Replacements in an antibody Fv against a Lysobacter helix-turn-helix protein

The target is a helix-turn-helix family protein from Lysobacter: MPNLATILKDEIARISRKECRRLVDPLKKQVAAQRQDIASLKRERDSLKREVAALNKALNKPGNKAVAAKPQAESEGRHRFSAAGLRTLRKKLGVSAEEFGKLIGASGQSVYNWEQEKARPRQALLQQIAALRGIGKRQAQKLLEAG

The starting binder is an antibody Fv with heavy and light variable domains: VH: EVQLQQSGAELVKPGASVKLSCTASGFTITFSFIHWVKQRPEQGLEWIGRIIPQFGDIKYDPKFQGKATITADTSSNTAYLQLSSLTSEDTAVYYCARENDDMYWGQGTTLTVSS VL: DIVLTQSQKFMSTSVGDRVSVTCKASQNISSYLAWYQQKPGQSPKALIYSASNRYSGVPDRFTGSGSGTDFTLTISNVQSEDLAEYFCQQDYSSIYTFGGGTKLEIK

Backbone model:
């Protein structure tokens, strides 16, 4: 027969576990609901990103042909592209190519292609890349967590 | 040189609305968090909300939901705080602040709501 | 909402002393706490981010410490220009909050 001290210790442990579960279970429900909301928001975000990309494509339809035929560096003088500069910036921010793309509204593959000199970003994206030179790793992480 | 220039002091009547401005120079607001903070002597600093202009993402403290409207215009490099249905409790100094890697505060705008 | 409590609203100290301003969070906020200094008639100035990291140009006598719920700003070798109100602020949540402030007087 267990002694009285052992019985009391077991009962105290049982009551403590019950009280801990009572406090934690509502939080677990909240976390599960929040995870479901996050998933829904991610889907909405992706849908909105597709919409923005489609609108940008529609706005640039005549410009795609013109941009392919003409250099644009003269019209924007202070936003010049350097693949080495882009690689340095992404290293400074400490982000993947996909994460970098999320900041400026481009795919990770596009960022990779620009770094490999297989393509050049358009002038609107060059302006955003230039604006990113004013932020650091901590700010980039906060932006990615918010977006 | 980073600067945030806030609009001048306002004296307004109860029930009116006011729109305060915060114009940035030395950086673009595109990838910044632009915050608005209310300060009353006995209430300290109260965070109103913030905007991320690149994403159009706005957050408010629930206390200011319906009272405050935060907007930004990247072409003028300016953020705005609109306060509606003004009461004497809205009398305060209002700061804008830029968050990149650091937090840089504007000079503040004094709003006085008085009959 | 995450409540930040600065239990001492006023503190008085002397030049050369060491003083500690405390901030207690209503929940675990890891190290997502900043400290601000506001001198009379001025805008707030950022001192500390992520609980313990000084911003550039902030004197070494300002030291941030703590994690979880209990945080401290320690000012060693207090100078007369440290006369200010000190605020903690959390960015753990997307909704930021400030502590109530601690006014430091120098005598």
């Amino acid at each position: 027969m267990p002694n009285l001290a052992t019985i009391l210790k077991d009962e105290i442990a049982r009551i403590s576990r019950k009280e801990c579960r009572r406090l934690v279970d509502p939080l677990k429900k909240q976390v599960a609901a929040q995870r479901q909301d996050i998933a829904s928001l991610k889907r909405e975000r992706d849908s909105l990103k597709r919409e923005v990309a489609a609108l940008n494509k529609a706005l640039n339809k005549p410009g795609n042909k013109a941009v392919a035929a003409k250099p644009q560096a003269e019209s924007e003088g202070r936003h010049r592209f350097s693949a080495a500069g882009l690689r340095t910036l992404r290293k400074k921010l400490g982000v993947s190519a996909e994460e970098f793309g999320k900041l400026i509204g481009a795919s990770g593959q596009s960022v990779y292609n620009w770094e490999q000199e297989k393509a050049r970003p358009r002038q609107a994206l060059l302006q955003q890349i230039a604006a990113l030179r004013g932020i650091g790793k901590r700010q980039a992480q906060k932006l990615l967590e918010a977006g | 040189e980073v600067q945030l220039q806030q609009s001048g002091a306002e004296l307004v009547k109860p029930g009116a609305s006011v729109k305060l401005s915060c114009t940035a120079s030395g950086f673009t607001i595109t990838f910044s968090f632009i915050h608005w903070v209310k300060q009353r002597p006995e209430q300290g600093l109260e965070w109103i909300g913030r905007i991320i202009p690149q994403f159009g993402d706005i957050k408010y403290d629930p206390k200011f939901q319906g009272k405050a409207t935060i907007t930004a215009d990247t072409s003028s490099n300016t953020a705005y705080l609109q306060l509606s249905s003004l009461t004497s409790e809205d009398t305060a100094v209002y700061y804008c602040a830029r968050e990149n890697d650091d937090m840089y505060w504007g000079q503040g705008t004094t709003l006085t709501v008085s009959s | 909402d995450i409540v930040l409590t600065q239990s001492q609203k006023f503190m008085s100290t002397s030049v050369g002393d060491r003083v500690s301003v405390t901030c207690k969070a209503s929940q675990n906020i890891s190290s997502y706490l900043a400290w601000y200094q506001q001198k009379p008639g001025q805008s707030p100035k950022a001192l500390i981010y992520s609980a313990s990291n000084r911003y550039s140009g902030v004197p070494d006598r300002f030291t941030g410490s703590g994690s979880g719920t209990d945080f401290t700003l320690t000012i060693s070798n207090v100078q007369s220009e440290d006369l200010a109100e000190y605020f903690c602020q959390q960015d753990y949540s997307s909704i930021y909050t400030f502590g109530g402030g601690t006014k430091l007087e120098i005598k």

The site lies toward the target's C-terminus. In the starting model, heavy F31, F33, I52 and F55 cover a mostly hydrophobic patch that includes target L103, A131, L132, I135 and L143. Beside it, heavy D101 hydrogen-bonds to the target backbone at G136 and Q139, while heavy E99, light D91 and light Y96 gather around target K142. Numbering runs sequentially along each chain and follows no antibody scheme. Every structure and binding effect here is a computed prediction, with nothing measured.

1. The first round, heavy F to L at position 55 in CDR-H2, is predicted to be damaging. The phenylalanine lies against target L103, L143 and G147, and with leucine the complex has no reliable pose. Leucine is still hydrophobic but lacks the broad, flat ring, so it may span these residues less well. The starting design remains the running best.

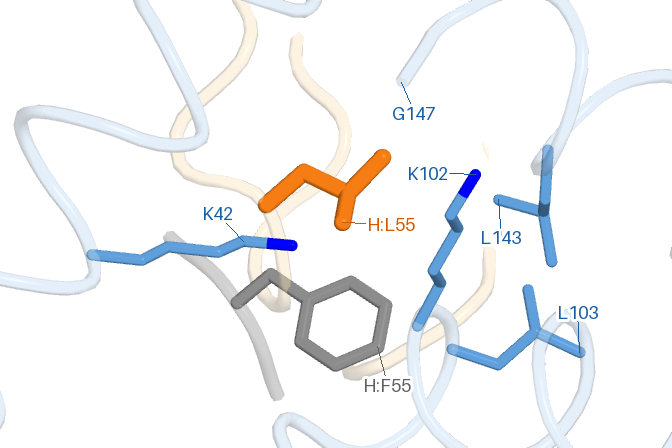
Heavy F to L at position 55 near target K102, L103, L143 and G147, with the old side chain gray, the new one orange and target residues blue. In every panel, a dashed line is a polar contact in that particular model; the discussion ignores those that don't recur across predictions.

2. Heavy F to P at position 33, in CDR-H1, is also predicted to be damaging and is dropped. The ring rests on target Q139, K142 and L143, where the hydrophobic patch meets the polar part of the site. The variant cannot be placed with confidence. Proline probably gives up much of that packing, and it may also strain the loop by restricting its backbone.

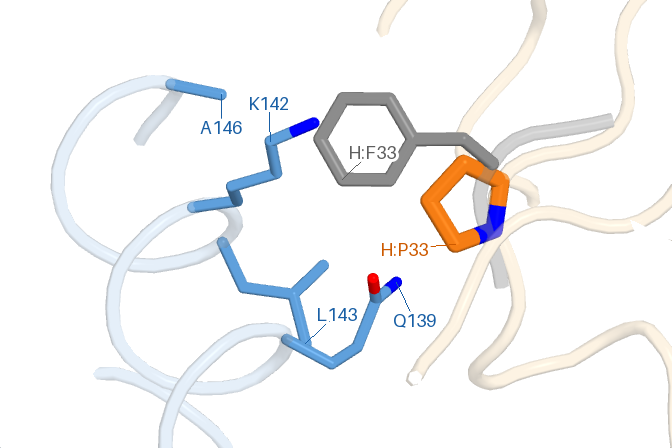
Heavy F to P at position 33, laid onto the earlier pose beside target Q139, K142, L143 and A146.

3. This round pairs heavy F to A at position 31 in CDR-H1 with heavy E to Y at position 99 in CDR-H3. The pair is predicted to be damaging and is not kept. Heavy F31 nestles among target L103, Q128, A131, L132, I135 and L143, and heavy E99 forms a salt bridge with target K142. Alanine would leave the patch largely uncovered, and tyrosine would remove the charge. Either could be costly, but they change together and no dependable pose emerges, so I cannot divide the blame.

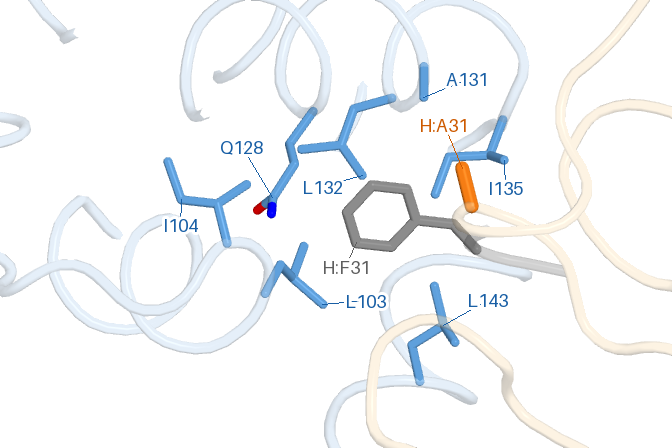
Heavy F to A at position 31, laid onto the earlier pose among target L103, Q128, A131, L132, I135 and L143.

4. Heavy F to I at position 55 is predicted to be damaging, so the phenylalanine stays. As with leucine, the placement becomes uncertain. A branched aliphatic side chain seems a poor stand-in for the ring's contacts with target L103, L143 and G147, which suggests that hydrophobicity alone is not enough here.

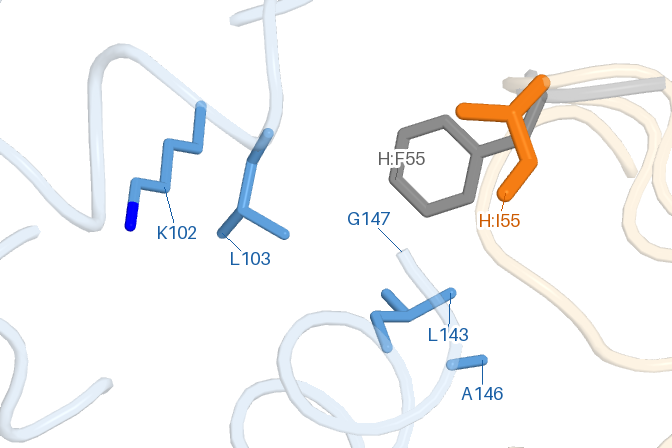
Heavy F to I at position 55, laid onto the earlier pose near target L103, L143 and G147.

5. Made together, heavy F to I at position 33 and heavy N to D at position 100 are predicted to be damaging, and neither is carried forward. In the running best, heavy F33 meets target Q139, K142 and L143, while heavy N100 in CDR-H3 leans on target I135. The variant gives no trustworthy contacts to compare. Losing the ring might weaken the packing, and a carboxylate might sit badly beside an isoleucine, but this round separates neither effect.

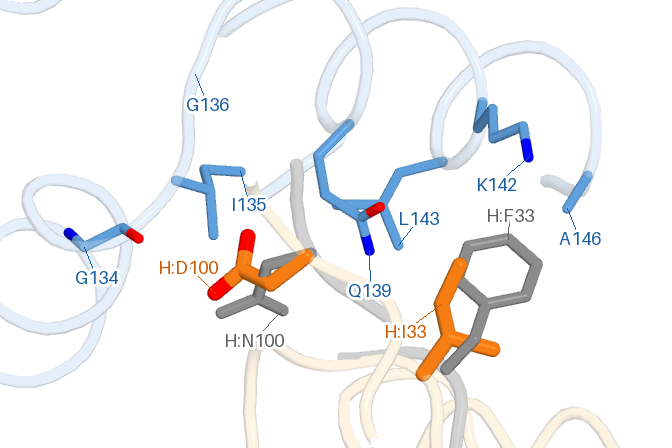
Heavy F to I at position 33 and N to D at position 100, laid onto the earlier pose with target I135, Q139, K142 and L143.

6. In CDR-H2, heavy D to V at position 57 is predicted to be damaging and is set aside. The aspartate only grazes target A146, yet with valine the pose is no longer well defined. So faint a contact does not explain the result; the loop may simply prefer a polar or acidic residue here.

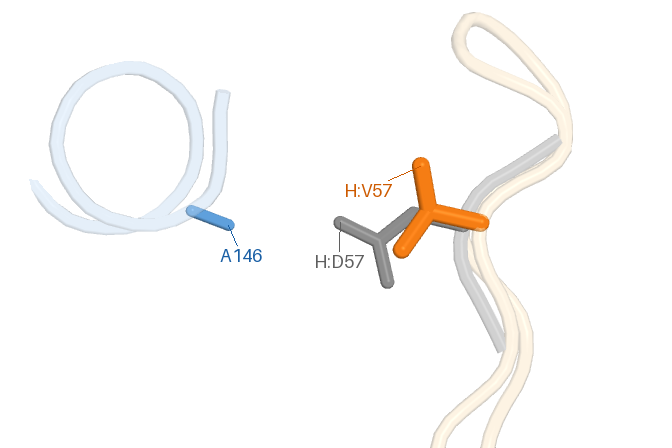
Heavy D to V at position 57, laid onto the earlier pose next to target A146.

7. Heavy T to P at position 28, in CDR-H1, is predicted to be advantageous and gives a new running best. Threonine hardly reaches target A131, whereas proline packs against it. The backbone of heavy D101 also gains a hydrogen bond to target Q139. A compact nonpolar ring suits the alanine methyl group, and it may also steady the loop that carries heavy F31.

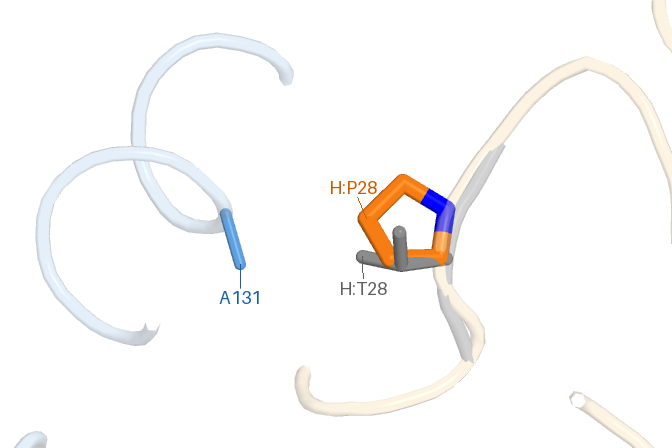
Heavy T to P at position 28 beside target A131, with the old binder laid onto the new pose.

8. At the base of CDR-H3, heavy M to Y at position 103 is predicted to be damaging, and methionine is retained. Neither side chain keeps a contact with the target. The pose nevertheless moves, losing the hydrogen bonds from the heavy D101 backbone to target Q139 and from light Y96 to target K142. My reading is that the bulkier ring disturbs the support beneath the binding loops.

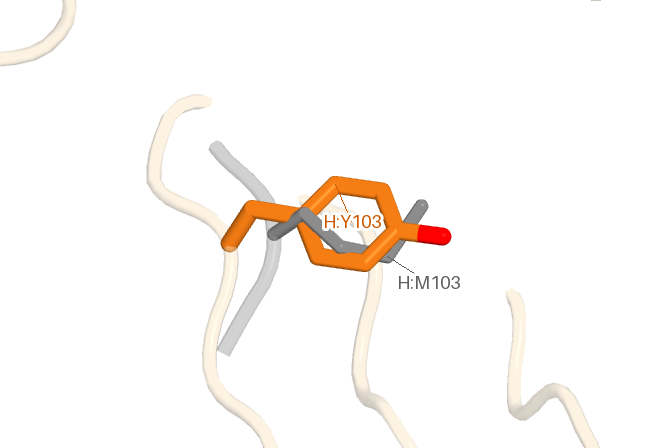
Heavy M to Y at position 103, with the old binder laid onto the new pose and no target residue near enough to draw.

9. Heavy F to V at position 31 is predicted to be severely damaging and is discarded. Phenylalanine reaches across the hydrophobic patch, including target L132, I135 and L143, and the valine variant finds no convincing pose. Valine is probably too short to fill that space. Because this replacement comes alone, it points to the importance of heavy F31 more directly than round 3 does.

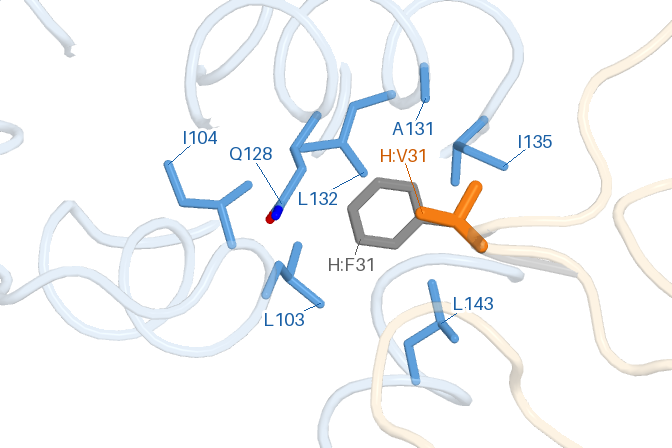
Heavy F to V at position 31, laid onto the earlier pose among target L103, A131, L132, I135 and L143.

10. Light N to G at position 53, in CDR-L2, is predicted to be damaging, leaving the running best unchanged. The asparagine has no persistent partner on the target, and the glycine variant cannot be positioned reliably. The contacts offer no explanation, although glycine could loosen the loop near light Y49, which lies against target R138.

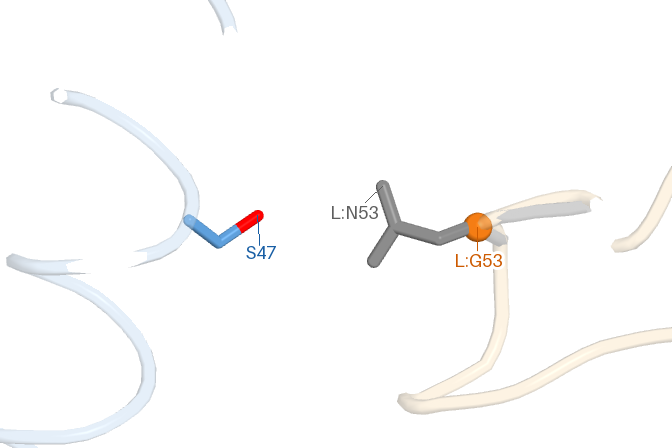
Light N to G at position 53, laid onto the earlier pose with target S47.

11. Light Y to F at position 32, in CDR-L1, is predicted to be tolerated, with no clear change, and is not adopted. Neither ring engages the target steadily. The pose shifts and heavy N100 gains packing on target I135 relative to the running best, without net benefit. The tyrosine hydroxyl appears dispensable.

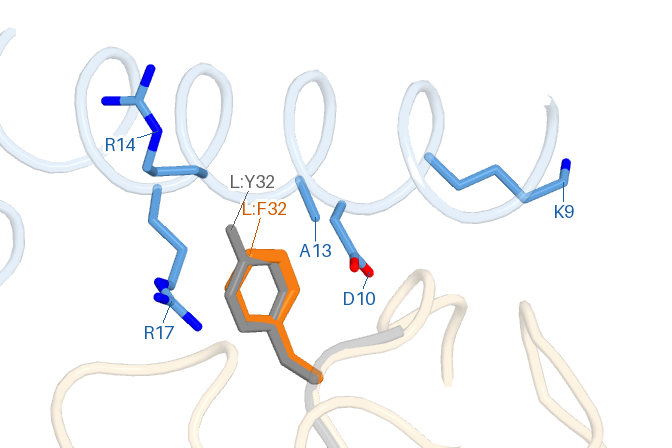
Light Y to F at position 32 with target K9, D10, A13, R14 and R17, the old binder laid onto the new pose.

12. In CDR-L3, light S to Q at position 94 is predicted to be advantageous and joins heavy P28 in the running best. Serine makes no lasting contact, while glutamine reaches target A146. In this background the extra length plausibly helps by extending the interface along the target's C-terminal helix.

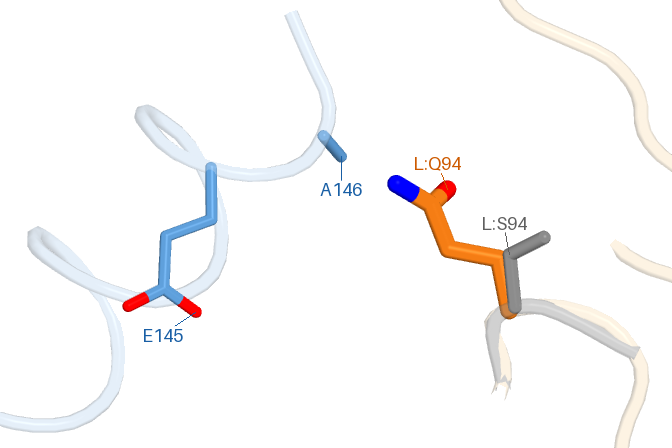
Light S to Q at position 94 near target E145 and A146, with the old binder laid onto the new pose.

13. Heavy I to V at position 52, in CDR-H2, is predicted to be advantageous and is carried forward. At this stage both side chains merely brush target L143 and A146, so the local contacts do not account for the gain. The pose adjusts, however, and heavy D101 now packs against target R138. Removing one methyl group may let the Fv settle more comfortably on the helix.

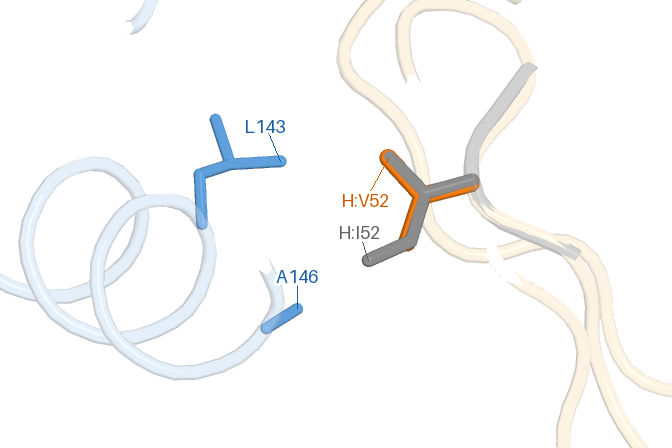
Heavy I to V at position 52 near target L143 and A146, with the old binder laid onto the new pose.

14. Heavy K to T at position 59, also in CDR-H2, is predicted to be strongly damaging, so lysine stays. In the running best it forms a salt bridge with target D10, far along the sequence from the main site. Threonine holds no target contact, and the pose moves. Being short and neutral, it cannot make that ion pair, which probably contributes to the loss.

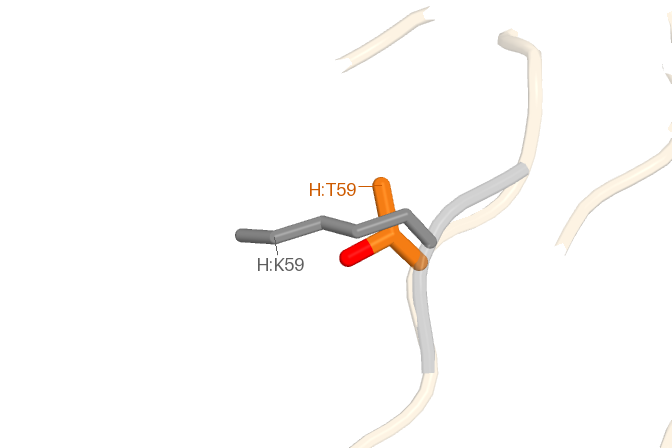
Heavy K to T at position 59, with the old binder laid onto the new pose and no target residue within drawing range.

15. This round combines heavy F to K at position 55 with light I to L at position 95 in CDR-L3. The combination is predicted to be advantageous, and both enter the running best. Heavy position 55 trades its packing on target L103, L143 and G147 for a hydrogen bond to the backbone of target K102; light position 95 has no steady contact before or after. Heavy T30, V52 and N100 gain packing on target A131, L143 and I135, respectively. Meanwhile heavy F33 loses target Q139 and A146, and heavy D101 loses a salt bridge with target R138. Lysine's long side chain can donate a hydrogen bond, which may explain why it fares differently from leucine and isoleucine, but neither replacement can be credited alone.

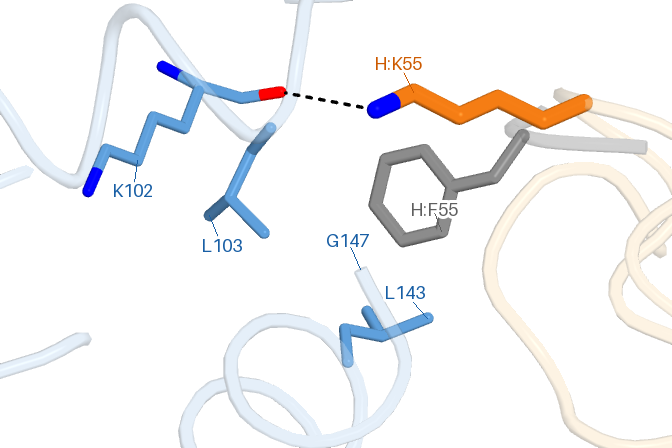
Heavy F to K at position 55 with target K102, L103, L143 and G147.

16. Heavy D to E at position 57 is predicted to be tolerated, making little difference, and the running best keeps aspartate. The longer glutamate turns a glancing touch on target A146 into packing, with no evident reward. Set beside valine in round 6, this suggests that polarity or charge matters more here than reach.

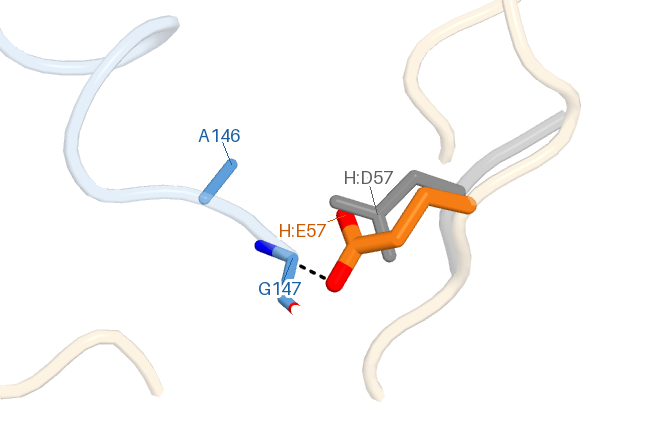
Heavy D to E at position 57 near target A146 and G147, with the old binder laid onto the new pose.

17. Light Q to S at position 94 reverses round 12 and is predicted to be tolerated, with essentially no change. Glutamine by now hydrogen-bonds to the backbone of target E145, and serine gives that up without finding another partner. The earlier advantage may therefore depend on the surrounding residues and pose, which have since changed. Glutamine stays in the running best.

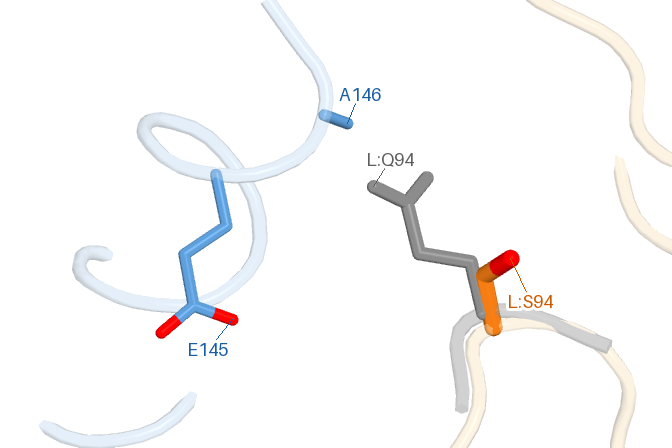
Light Q to S at position 94 beside target E145 and A146.

The best design overall is the one from round 15: VH: EVQLQQSGAELVKPGASVKLSCTASGFPITFSFIHWVKQRPEQGLEWIGRIVPQKGDIKYDPKFQGKATITADTSSNTAYLQLSSLTSEDTAVYYCARENDDMYWGQGTTLTVSS VL: DIVLTQSQKFMSTSVGDRVSVTCKASQNISSYLAWYQQKPGQSPKALIYSASNRYSGVPDRFTGSGSGTDFTLTISNVQSEDLAEYFCQQDYSQLYTFGGGTKLEIK

It differs from the start at heavy P28, V52 and K55 and at light Q94 and L95. Together these replacements are predicted to be highly advantageous, and the interface is modelled with confidence.

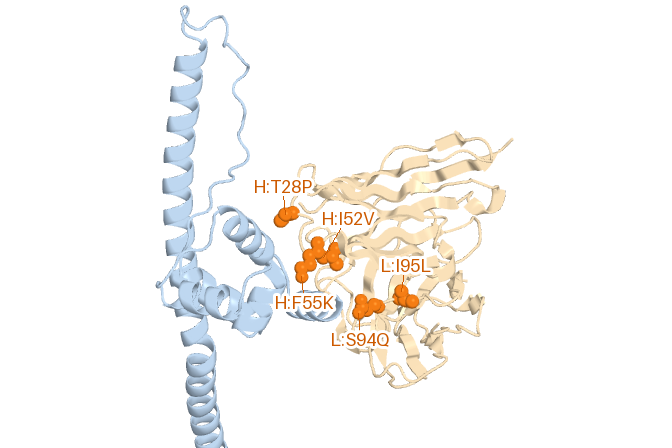
The whole final complex, with the target pale blue, the binder pale orange and the side chains that differ from the start as orange spheres.

Against this target, the predictions favor an aromatic center with polar contacts around it. Heavy F31 covers target A131, L132, I135 and L143, and heavy F33 lies on target K142 and L143. Acidic heavy E99 and light D91, helped by light Y96, hold target K142, while heavy N100 and D101 hydrogen-bond along the target backbone from G134 to Q139. Heavy Q54 bonds to target L103 and Q128, and light Y49 packs on target R138. The case for these surrounding residues rests on the modelled contacts, since none is replaced alone.

At the rim, the predictions favor proline at heavy 28, valine at heavy 52 and an acidic residue at heavy 57. They also favor keeping lysine at heavy 59, although its salt bridge is not among the final contacts. Heavy 55 does best as a lysine reaching the target backbone, at least alongside light L95, and glutamine at light 94 helps in one background but is optional in the final one. They argue against shrinking heavy F31, proline at heavy 33, leucine or isoleucine at heavy 55, valine at heavy 57 and threonine at heavy 59. Positions without steady target contact need care too, since tyrosine at heavy 103 and glycine at light 53 are both predicted to be damaging.